# Nanobody design against a FeoA-like domain

The target is a ferrous iron transporter FeoA-like domain-containing protein from Chloroflexota.

Target sequence: MTLLNAPQDTWLKVIALEGGRNLRARLTQYGLFEGDSVRVVRAAPLRGPLIIEVNGREIALGRRVADKIVVEAKDATGADRPTQ

Starting nanobody (VHH), numbered sequentially along the chain: DVQLVESGGGLVHPGGSLRLSCAASGRTSSIYAMGWFRQAPGKDREFVAAIRWRDGSTYYADSVQGRFTISRDNDKNSVYLQMNSLKPEDTAVYYCAALVRVSASSTEIFDLYWGRGTQVTVSS

Structure prediction before any mutation:
């Protein structure tokens, strides 16, 4: 599933960034890496950018970019998310 | 690199009105949108209203549609939330939020900034 279609308030693991090298580089510049734990925060306006939590901070992604981020639901542990 | 300062919260009776203000400072030329969220004790933060900076388009949560009005002053980099017909269910901390483009050419990735919040209490 993609981040655009993922359930809200659920910890997910990023398994792929599908937008090519330029998008991957841009997303990693802003702190989103393959293997990261992310959560969609239900705070964005309808049909607007998605607010996500990653690495203890919040960023917002346009819907087209969010649809290129492949995720899977994490097990109940959630312990694999990168934190300090 | 953007700071948000809210004001205008307080205690009002049901049916009353309040006007919230939020002033942005810092790197304000890249603001994409500003808006308001709220969080009641024991609940998740929820969207209230937003205004897109480019064209002034407004968006409201269903629970406040028709009672709240968001507006802006581009010269002061400020947004306002006029809250009318207040109900006890509107009691919450209200947070100003801003979406700021990460670069001048970005249309898809935004930094998200929050104010410290202002308390609104609707009680008899």
């Amino acid at each position: 599933m993609t981040l655009l279609n993922a359930p809200q308030d659920t910890w997910l693991k990023v398994i792929a960034l599908e937008g090519g090298r330029n998008l991957r580089a841009r997303l990693t510049q802003y702190g989103l890496f393959e293997g990261d734990s992310v959560r969609v925060v239900r705070a964005a306006p309808l049909r607007g950018p998605l607010i996500i939590e990653v690495n203890g901070r919040e960023i917002a992604l346009g819907r087209r970019v969010a649809d290129k981020i492949v995720v899977e639901a994490k097990d109940a542990t959630g312990a694999d998310r990168p934190t300090q | 690199d953007v700071q948000l300062v809210e004001s205008g919260g307080g205690l009002v009776h049901p049916g009353g009105s309040l006007r919230l203000s939020c002033a942005a400072s810092g790197r304000t030329s890249s603001i994409y949108a500003m808006g308001w969220f709220r969080q009641a004790p024991g609940k998740d933060r929820e969207f209230v209203a937003a205004i897109r900076w480019r064209d002034g388009s407004t968006y409201y949560a269903d629970s406040v549609q028709g009672r709240f009005t968001i507006s802006r002053d581009n010269d002061k980099n400020s947004v306002y939330l006029q809250m009318n017909s207040l109900k006890p269910e509107d009691t919450a901390v209200y947070y100003c939020a801003a979406l700021v483009r990460v670069s001048a050419s970005s249309t898809e990735i935004f930094d998200l900034y929050w104010g410290r919040g202002t308390q609104v209490t609707v009680s008899s």

Every structure and binding effect described here is a computational prediction, not a measurement.

## Around target R42 and the E58 to A60 strand

The first variant makes A33E in the binder's CDR1 and L112V in its CDR3. A33 has no stable contact, while L112 rests on target I51 and E58. The predicted interface is far better than the starting design's, and this variant becomes the incumbent. E33 forms a salt bridge with target R42, which binder framework residues F37 and F47 now also touch. V112 lies along target E58, I59 and A60. Charge pairing and a closer fit to the strand may both contribute.

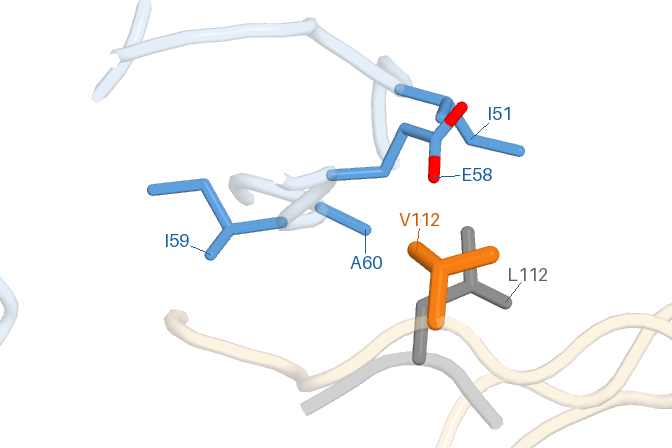
L112V beside target I51, E58, I59 and A60, with the old side chain gray, the new one orange and target residues blue. Throughout, dashed lines are the polar contacts of just the one model drawn; the text follows the consensus of the predictions, so the two can differ.

Next come R52K, S57E, F110Y and V112L. In CDR2, R52 grazes target L46 to G48 and S57 is free. F110 covers target P49 and A60 and hydrogen-bonds to A60 through its backbone, while V112 follows the strand. The set likely disfavors complex formation. E57 and binder E108 gain salt bridges to target R47 and R64, and Y110 keeps the old contacts. However, K52 disengages and L112 gives up target I59 and A60, losses that may outweigh the new charge pairs.

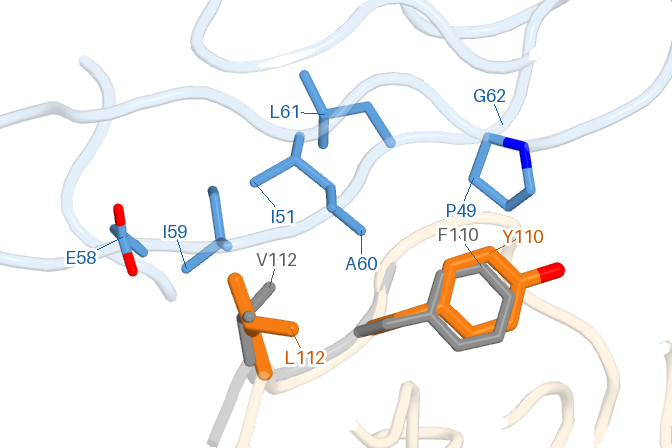
F110Y and V112L with target P49, I51 and E58 to G62.

Y32N and F110Y change two binder rings that both lean on target P49. Per the model, the pair probably leaves recognition about the same, and the incumbent stays. N32 only brushes P49, while Y110 preserves the packing and the backbone bond to target A60. The ring at 32 seems dispensable here, unless the two edits offset each other.

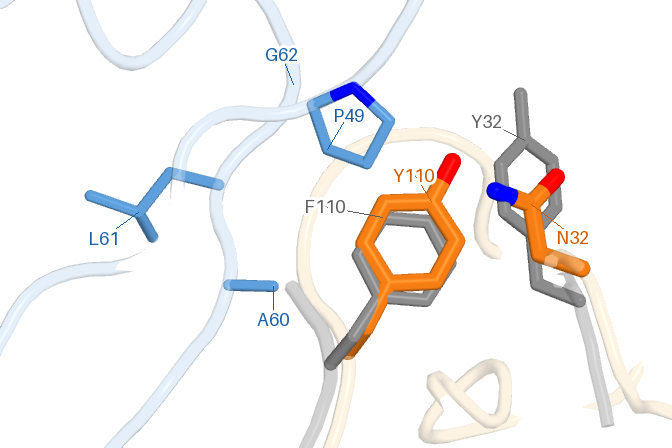
F110Y and Y32N with target P49, A60, L61 and G62.

Another variant combines E33D, R101P, S105T and V112I. E33 pairs with target R42 and V112 sits on the strand, whereas R101 and S105 have no lasting contacts. This binder is expected to grip less firmly than the incumbent. D33 loses the salt bridge, plausibly because aspartate is one carbon too short. I112 picks up target I51 but leaves A60, and P101 and T105 stay clear of the target.

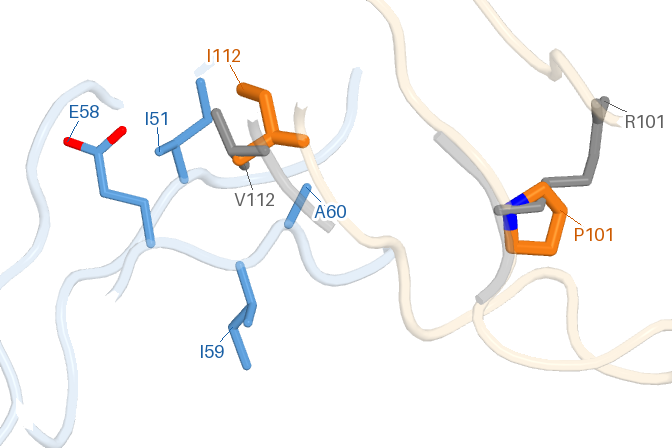
V112I and R101P with target I51, E58, I59 and A60.

## CDR3 along the target's helices and strand

R52K, L99N, S103D and E108D are tried together. R52 skims the target's L46 loop, L99 nestles against target P49, I51 and A60, and S103 grazes target Y30. E108 touches target V65 and shares a backbone hydrogen bond with G62. The variant is predicted to be strongly affinity-lowering. D103 gains a hydrogen bond to Y30 and D108 a salt bridge to target R26, but K52 loses contact and N99 hardly reaches P49 and A60. Replacing leucine with a polar amide on that nonpolar patch is a plausible cost.

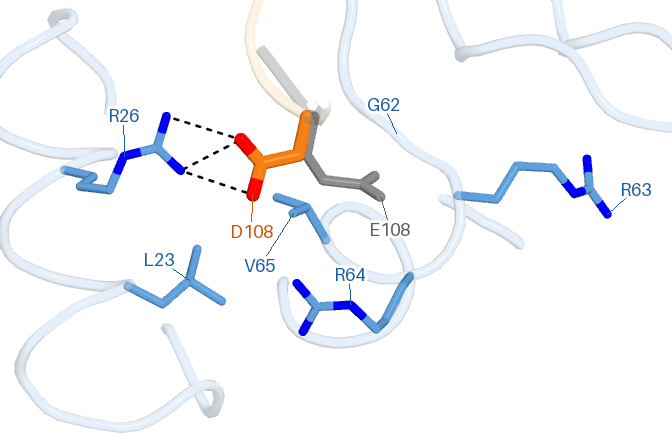
E108D among target L23, R26 and G62 to V65.

T107P and D111N alter two CDR3 residues with no consistent target contact. The modelled interface is better than the incumbent's, and both edits carry forward. Neither new side chain makes a stable contact, though binder E108 gains a hydrogen bond to the backbone of target R64. The effect may be indirect: proline could stiffen the loop, and asparagine removes a negative charge.

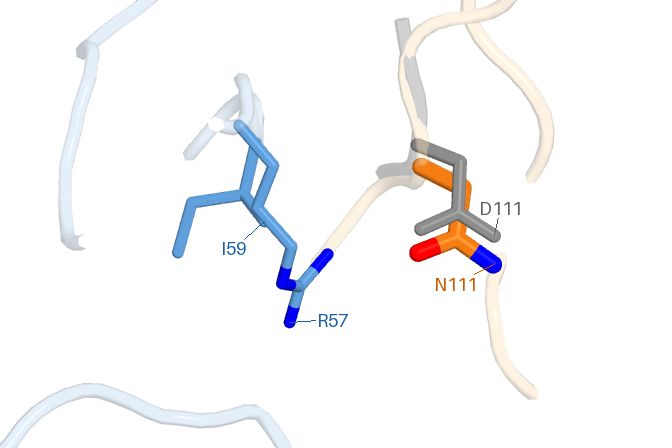
D111N with target R57 and I59.

The following variant carries A50V, V102I, S106M and V112N. A50 lies at the edge of target R42, V102 rests on target Y30, S106 brushes target R26 and Y30, and V112 lines the strand. Together the edits likely disfavor complex formation strongly. V50 reaches target P45, I102 keeps Y30, and M106 presses on R26 and Y30. N112 trades its strand packing for a hydrogen bond to target E58, and binder E33 loses its bridge to R42. The added contacts apparently cannot repay those two losses.

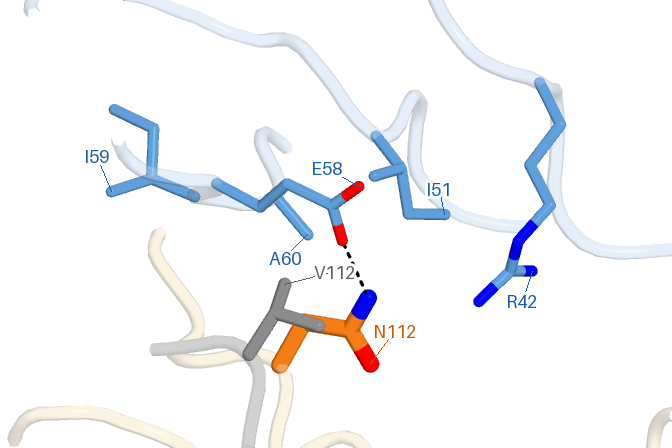
V112N with target R42, I51, E58, I59 and A60.

S105D and V112A follow. In the current incumbent, S105 makes both side-chain and backbone hydrogen bonds with target R26, and V112 spans target E58 to A60. Per the model, these edits probably impair recognition. D105 keeps only the backbone bond and forms no salt bridge, while A112 touches only E58. Alanine may be too small to cover the strand.

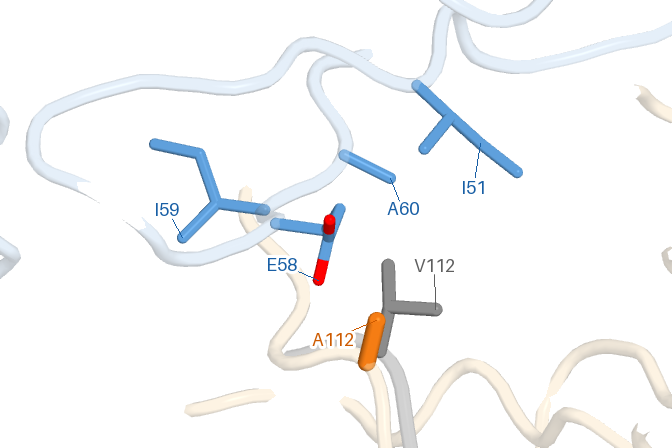
V112A with target I51, E58, I59 and A60.

S105G and E108R edit the bonding partner of target R26 and the residue that contacts target G62, R64 and V65. The resulting binder is predicted to hold the target less firmly. G105 barely meets R26, and binder I109 also slips off it. R108 retains G62, including the backbone bond, but loses R64 and V65. Removing a hydroxyl and bringing positive charge to an arginine-rich surface could each hurt.

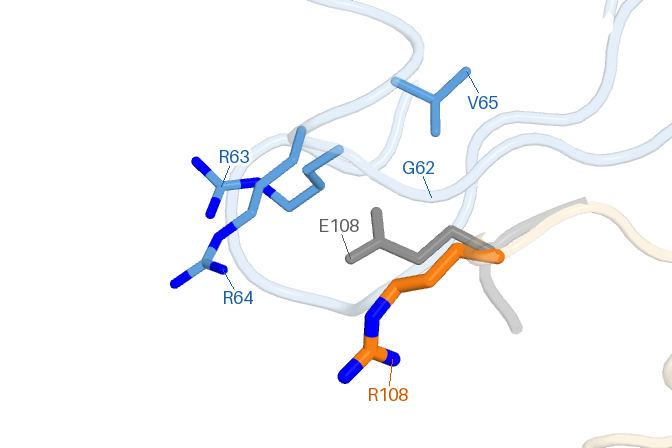
E108R with target G62, R63, R64 and V65.

V102M, I109Y, N111Q and V112K enlarge four CDR3 side chains. V102 touches target Y30, I109 sits among target R26, Y30 and L61, N111 is free, and V112 lies on the strand. The prediction classes the variant as sharply affinity-lowering. No reliable bound arrangement emerges, so new contacts cannot be read. Crowding at 109 or a charge at 112 are possible causes.

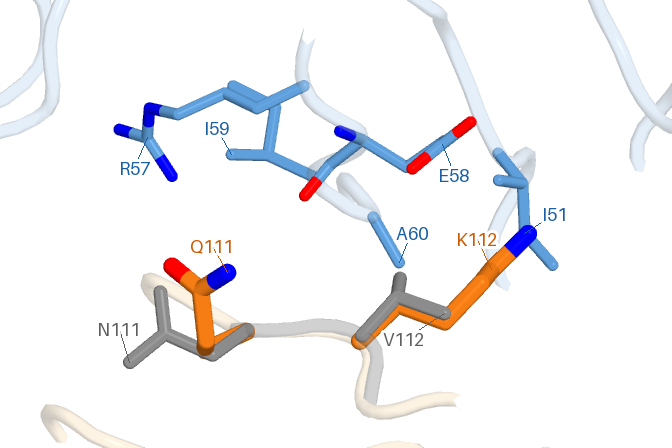
V112K and N111Q, laid onto the earlier design's pose, with target I51 and R57 to A60.

S105T and V112I each add one carbon, at the binder's contacts with target R26 and target E58 to A60 respectively. The computed interface is far worse than the incumbent's. T105 keeps its side-chain bond to R26 but loses the backbone one. I112 retains all of valine's partners and adds target I51. The contacts do not explain so large a drop, although both edits also appeared in an earlier losing variant.

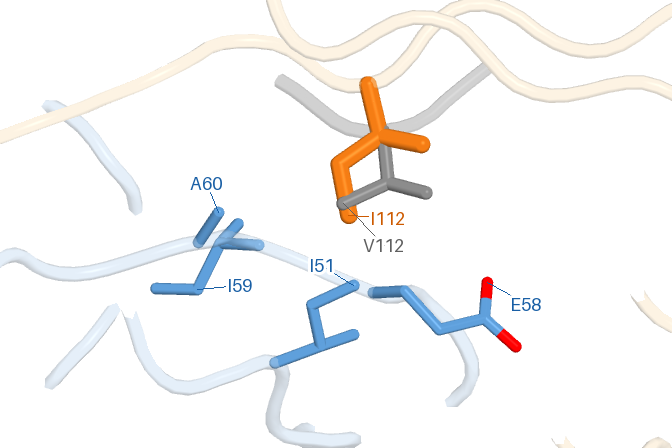
V112I with target I51, E58, I59 and A60.

## Around target P49 and the neighboring loop

R52K, L99D, S105G and S106H come next. R52 lightly touches target R47 and G48, L99 covers target P49 and A60, S105 bonds to target R26, and S106 skims R26 and Y30. The combination likely works strongly against complex formation. The model cannot place this binder with confidence. A carboxylate on the nonpolar P49 and A60 surface is a reasonable suspect, consistent with the L99N variant, but both variants also carry R52K.

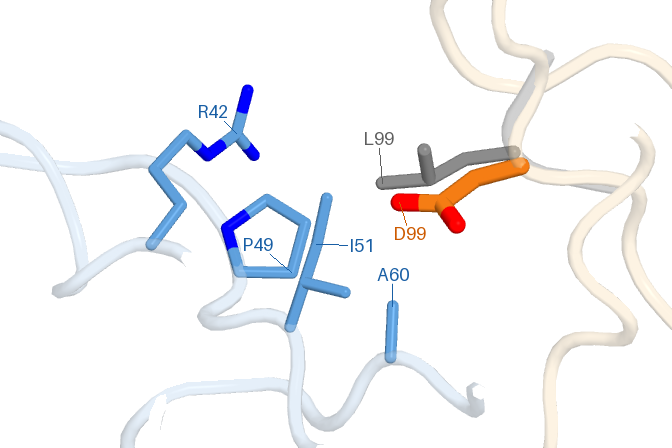
L99D, laid onto the earlier design's pose, with target R42, P49, I51 and A60.

The next variant makes E33A, P107S, N111D and V112L. E33 pairs with target R42, V112 follows the strand, and P107 and N111 lack stable partners. Per the model, recognition is probably much impaired. A33 has no contact, L112 retreats to target I51 and E58, S107 stays free, and D111 only grazes target Y30. Binder R45 regains a salt bridge to E58, but the design is nearly back at the starting sequence, which likely accounts for the drop.

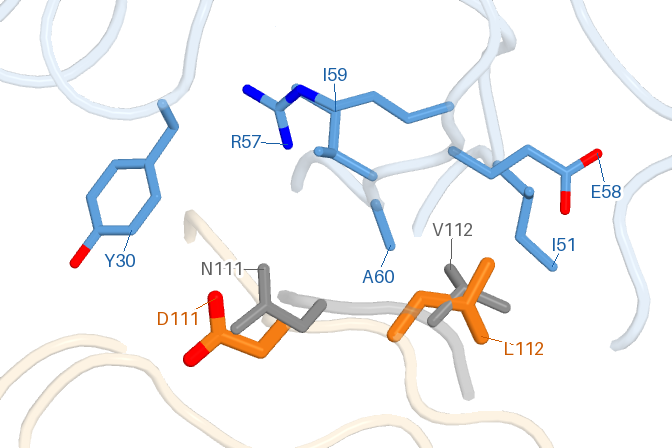
V112L and N111D with target Y30, I51 and R57 to A60.

Y32H and F110V revisit the two binder rings on target P49, the second of which also covers A60. The expected grip is far weaker than the incumbent's, and no dependable complex is predicted. Since an earlier variant tolerated asparagine at 32, losing the large ring at 110 is the likelier cause.

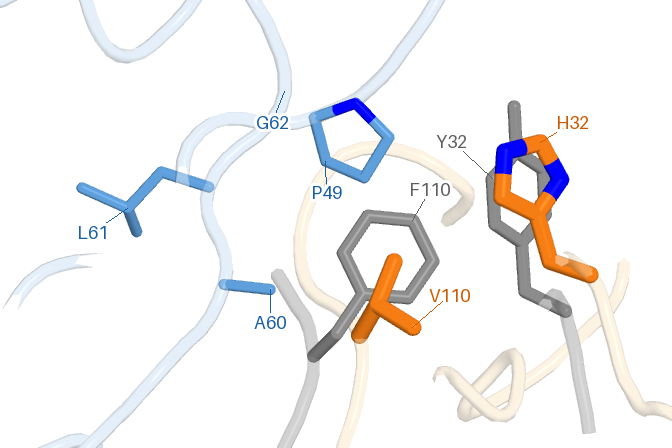
F110V and Y32H with target P49, A60, L61 and G62.

E33D and Y59D change the partner of target R42 and a CDR2 tyrosine that just reaches target P45. This variant is predicted to lower affinity. D33 again fails to form the salt bridge, supporting a need for glutamate's length. D59 makes only glancing contact with target P45 and L46, nonpolar residues that offer a carboxylate little.

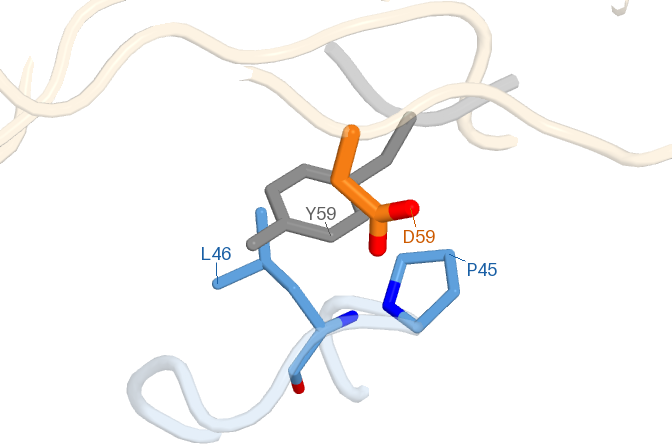
Y59D with target P45 and L46.

L99Y and F110Y put tyrosines at the two binder positions that share target P49 and A60. The predicted interface falls far below the incumbent's. Both keep those contacts, and Y99 adds target I51 and a hydrogen bond to R42, so the contacts do not account for the result. F110Y was tolerated alongside Y32N, which suggests that the bulk of Y99, alone or beside Y110, is the problem.

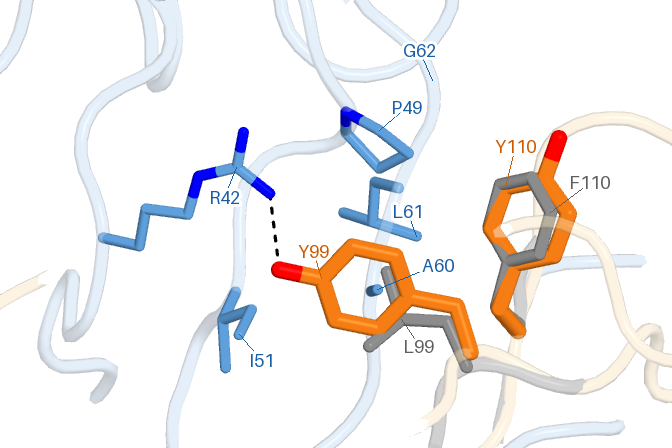
F110Y and L99Y with target R42, P49, I51 and A60 to G62.

S103I and F110M replace a serine at the fringe of target Y30 and the ring over target P49 and A60. The pair likely disfavors complex formation. I103 finds no partner, and binder E108 loses its bond to target R64. M110 preserves phenylalanine's contacts, including the backbone bond, but a flexible chain may cover the patch less well than a flat ring.

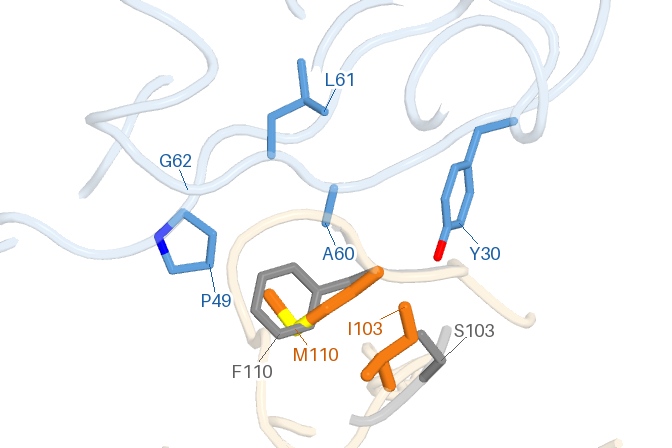
F110M and S103I with target Y30, P49 and A60 to G62.

Y59P, A104P, S106G and F110Y are combined next. Y59 brushes target P45, A104 is free, S106 skims target R26 and Y30, and F110 lies on target P49 and A60. Per the model, the set probably enhances recognition, and it becomes the incumbent. P59 settles against target P45 and L46, binder R52 hydrogen-bonds to both their backbones, and Y110 adds target L61. P104 and G106 make no stable contact, and binder E108 releases target R64 and V65. Closer CDR2 engagement is a plausible source of the gain, though no edit is isolated.

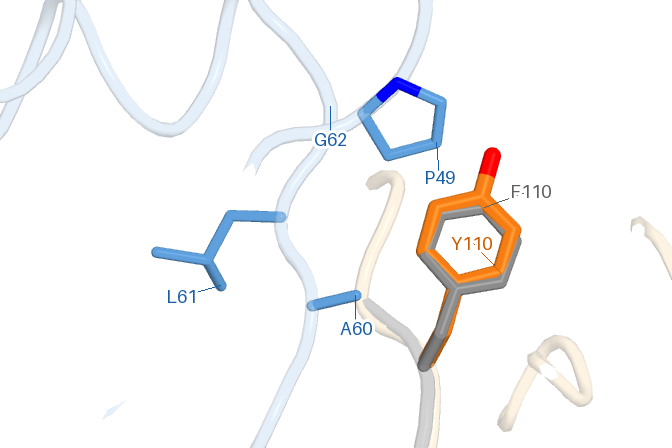
F110Y with target P49, A60, L61 and G62.

T58N and Y110N edit a binder threonine grazing target L46 and the ring now spanning target P49, A60 and L61. The binder is predicted to grip far less firmly. N58 still just touches L46. N110 keeps the backbone bond to A60 but loses all side-chain packing, and binder Y32 comes off P49. The backbone bond appears insufficient without a large side chain covering this patch.

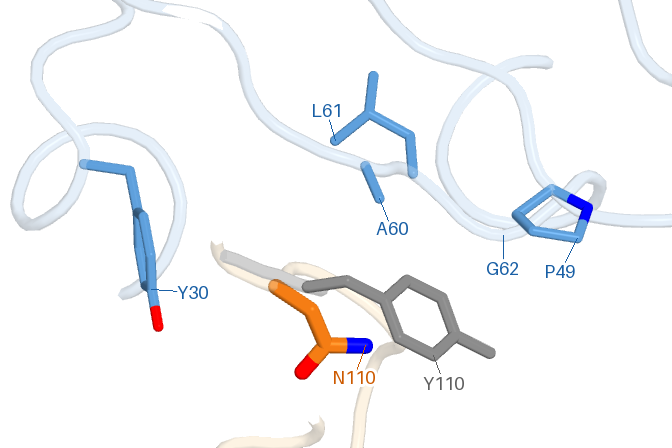
Y110N with target Y30, P49 and A60 to G62.

## What the target wants from a binder

The best design overall carries A33E, Y59P, A104P, S106G, T107P, F110Y, D111N and L112V. It is predicted to bind far better than the start, with a confidently modelled interface.

Final sequence: DVQLVESGGGLVHPGGSLRLSCAASGRTSSIYEMGWFRQAPGKDREFVAAIRWRDGSTPYADSVQGRFTISRDNDKNSVYLQMNSLKPEDTAVYYCAALVRVSPSGPEIYNVYWGRGTQVTVSS

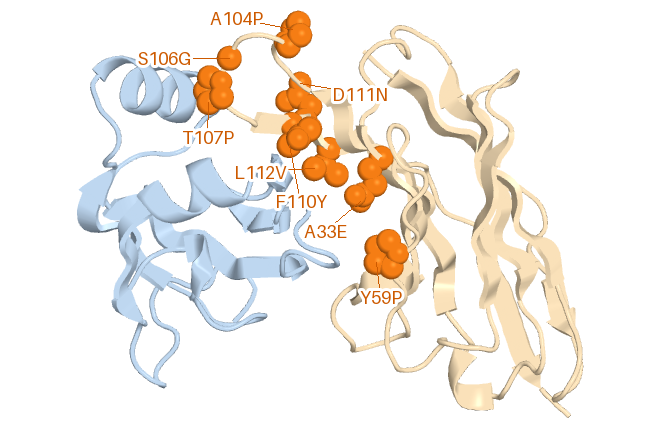
The whole final complex, with the target pale blue, the binder pale orange and side chains that differ from the start as orange spheres.

The predictions favor a CDR3 that lies along the target's strand, with backbone hydrogen bonds from binder 108 to target G62 and from binder 110 to target A60. The nonpolar patch at target P49 and A60 suits leucine at binder 99 and phenylalanine or tyrosine at 110. Valine at 112 fits target E58 to A60, with framework W114 bonding to E58. Every variant replacing that valine fares worse, though each includes other edits.

On the helical side, binder V102 and I109 cover target Y30, I109 also reaches target R26, L27 and L61, and P107 ends up against target L23 and R26. Serine is the favored residue at binder 105. Elsewhere, target R42 is best served by glutamate at binder 33, supported by framework F37 and F47, and the target's P45 and L46 loop by binder R52 and P59.

The predictions argue against shortening E33, making binder 99 polar or bulky, removing the ring at 110, and resizing V112. New salt bridges at the margins do not rescue variants that give up the central packing.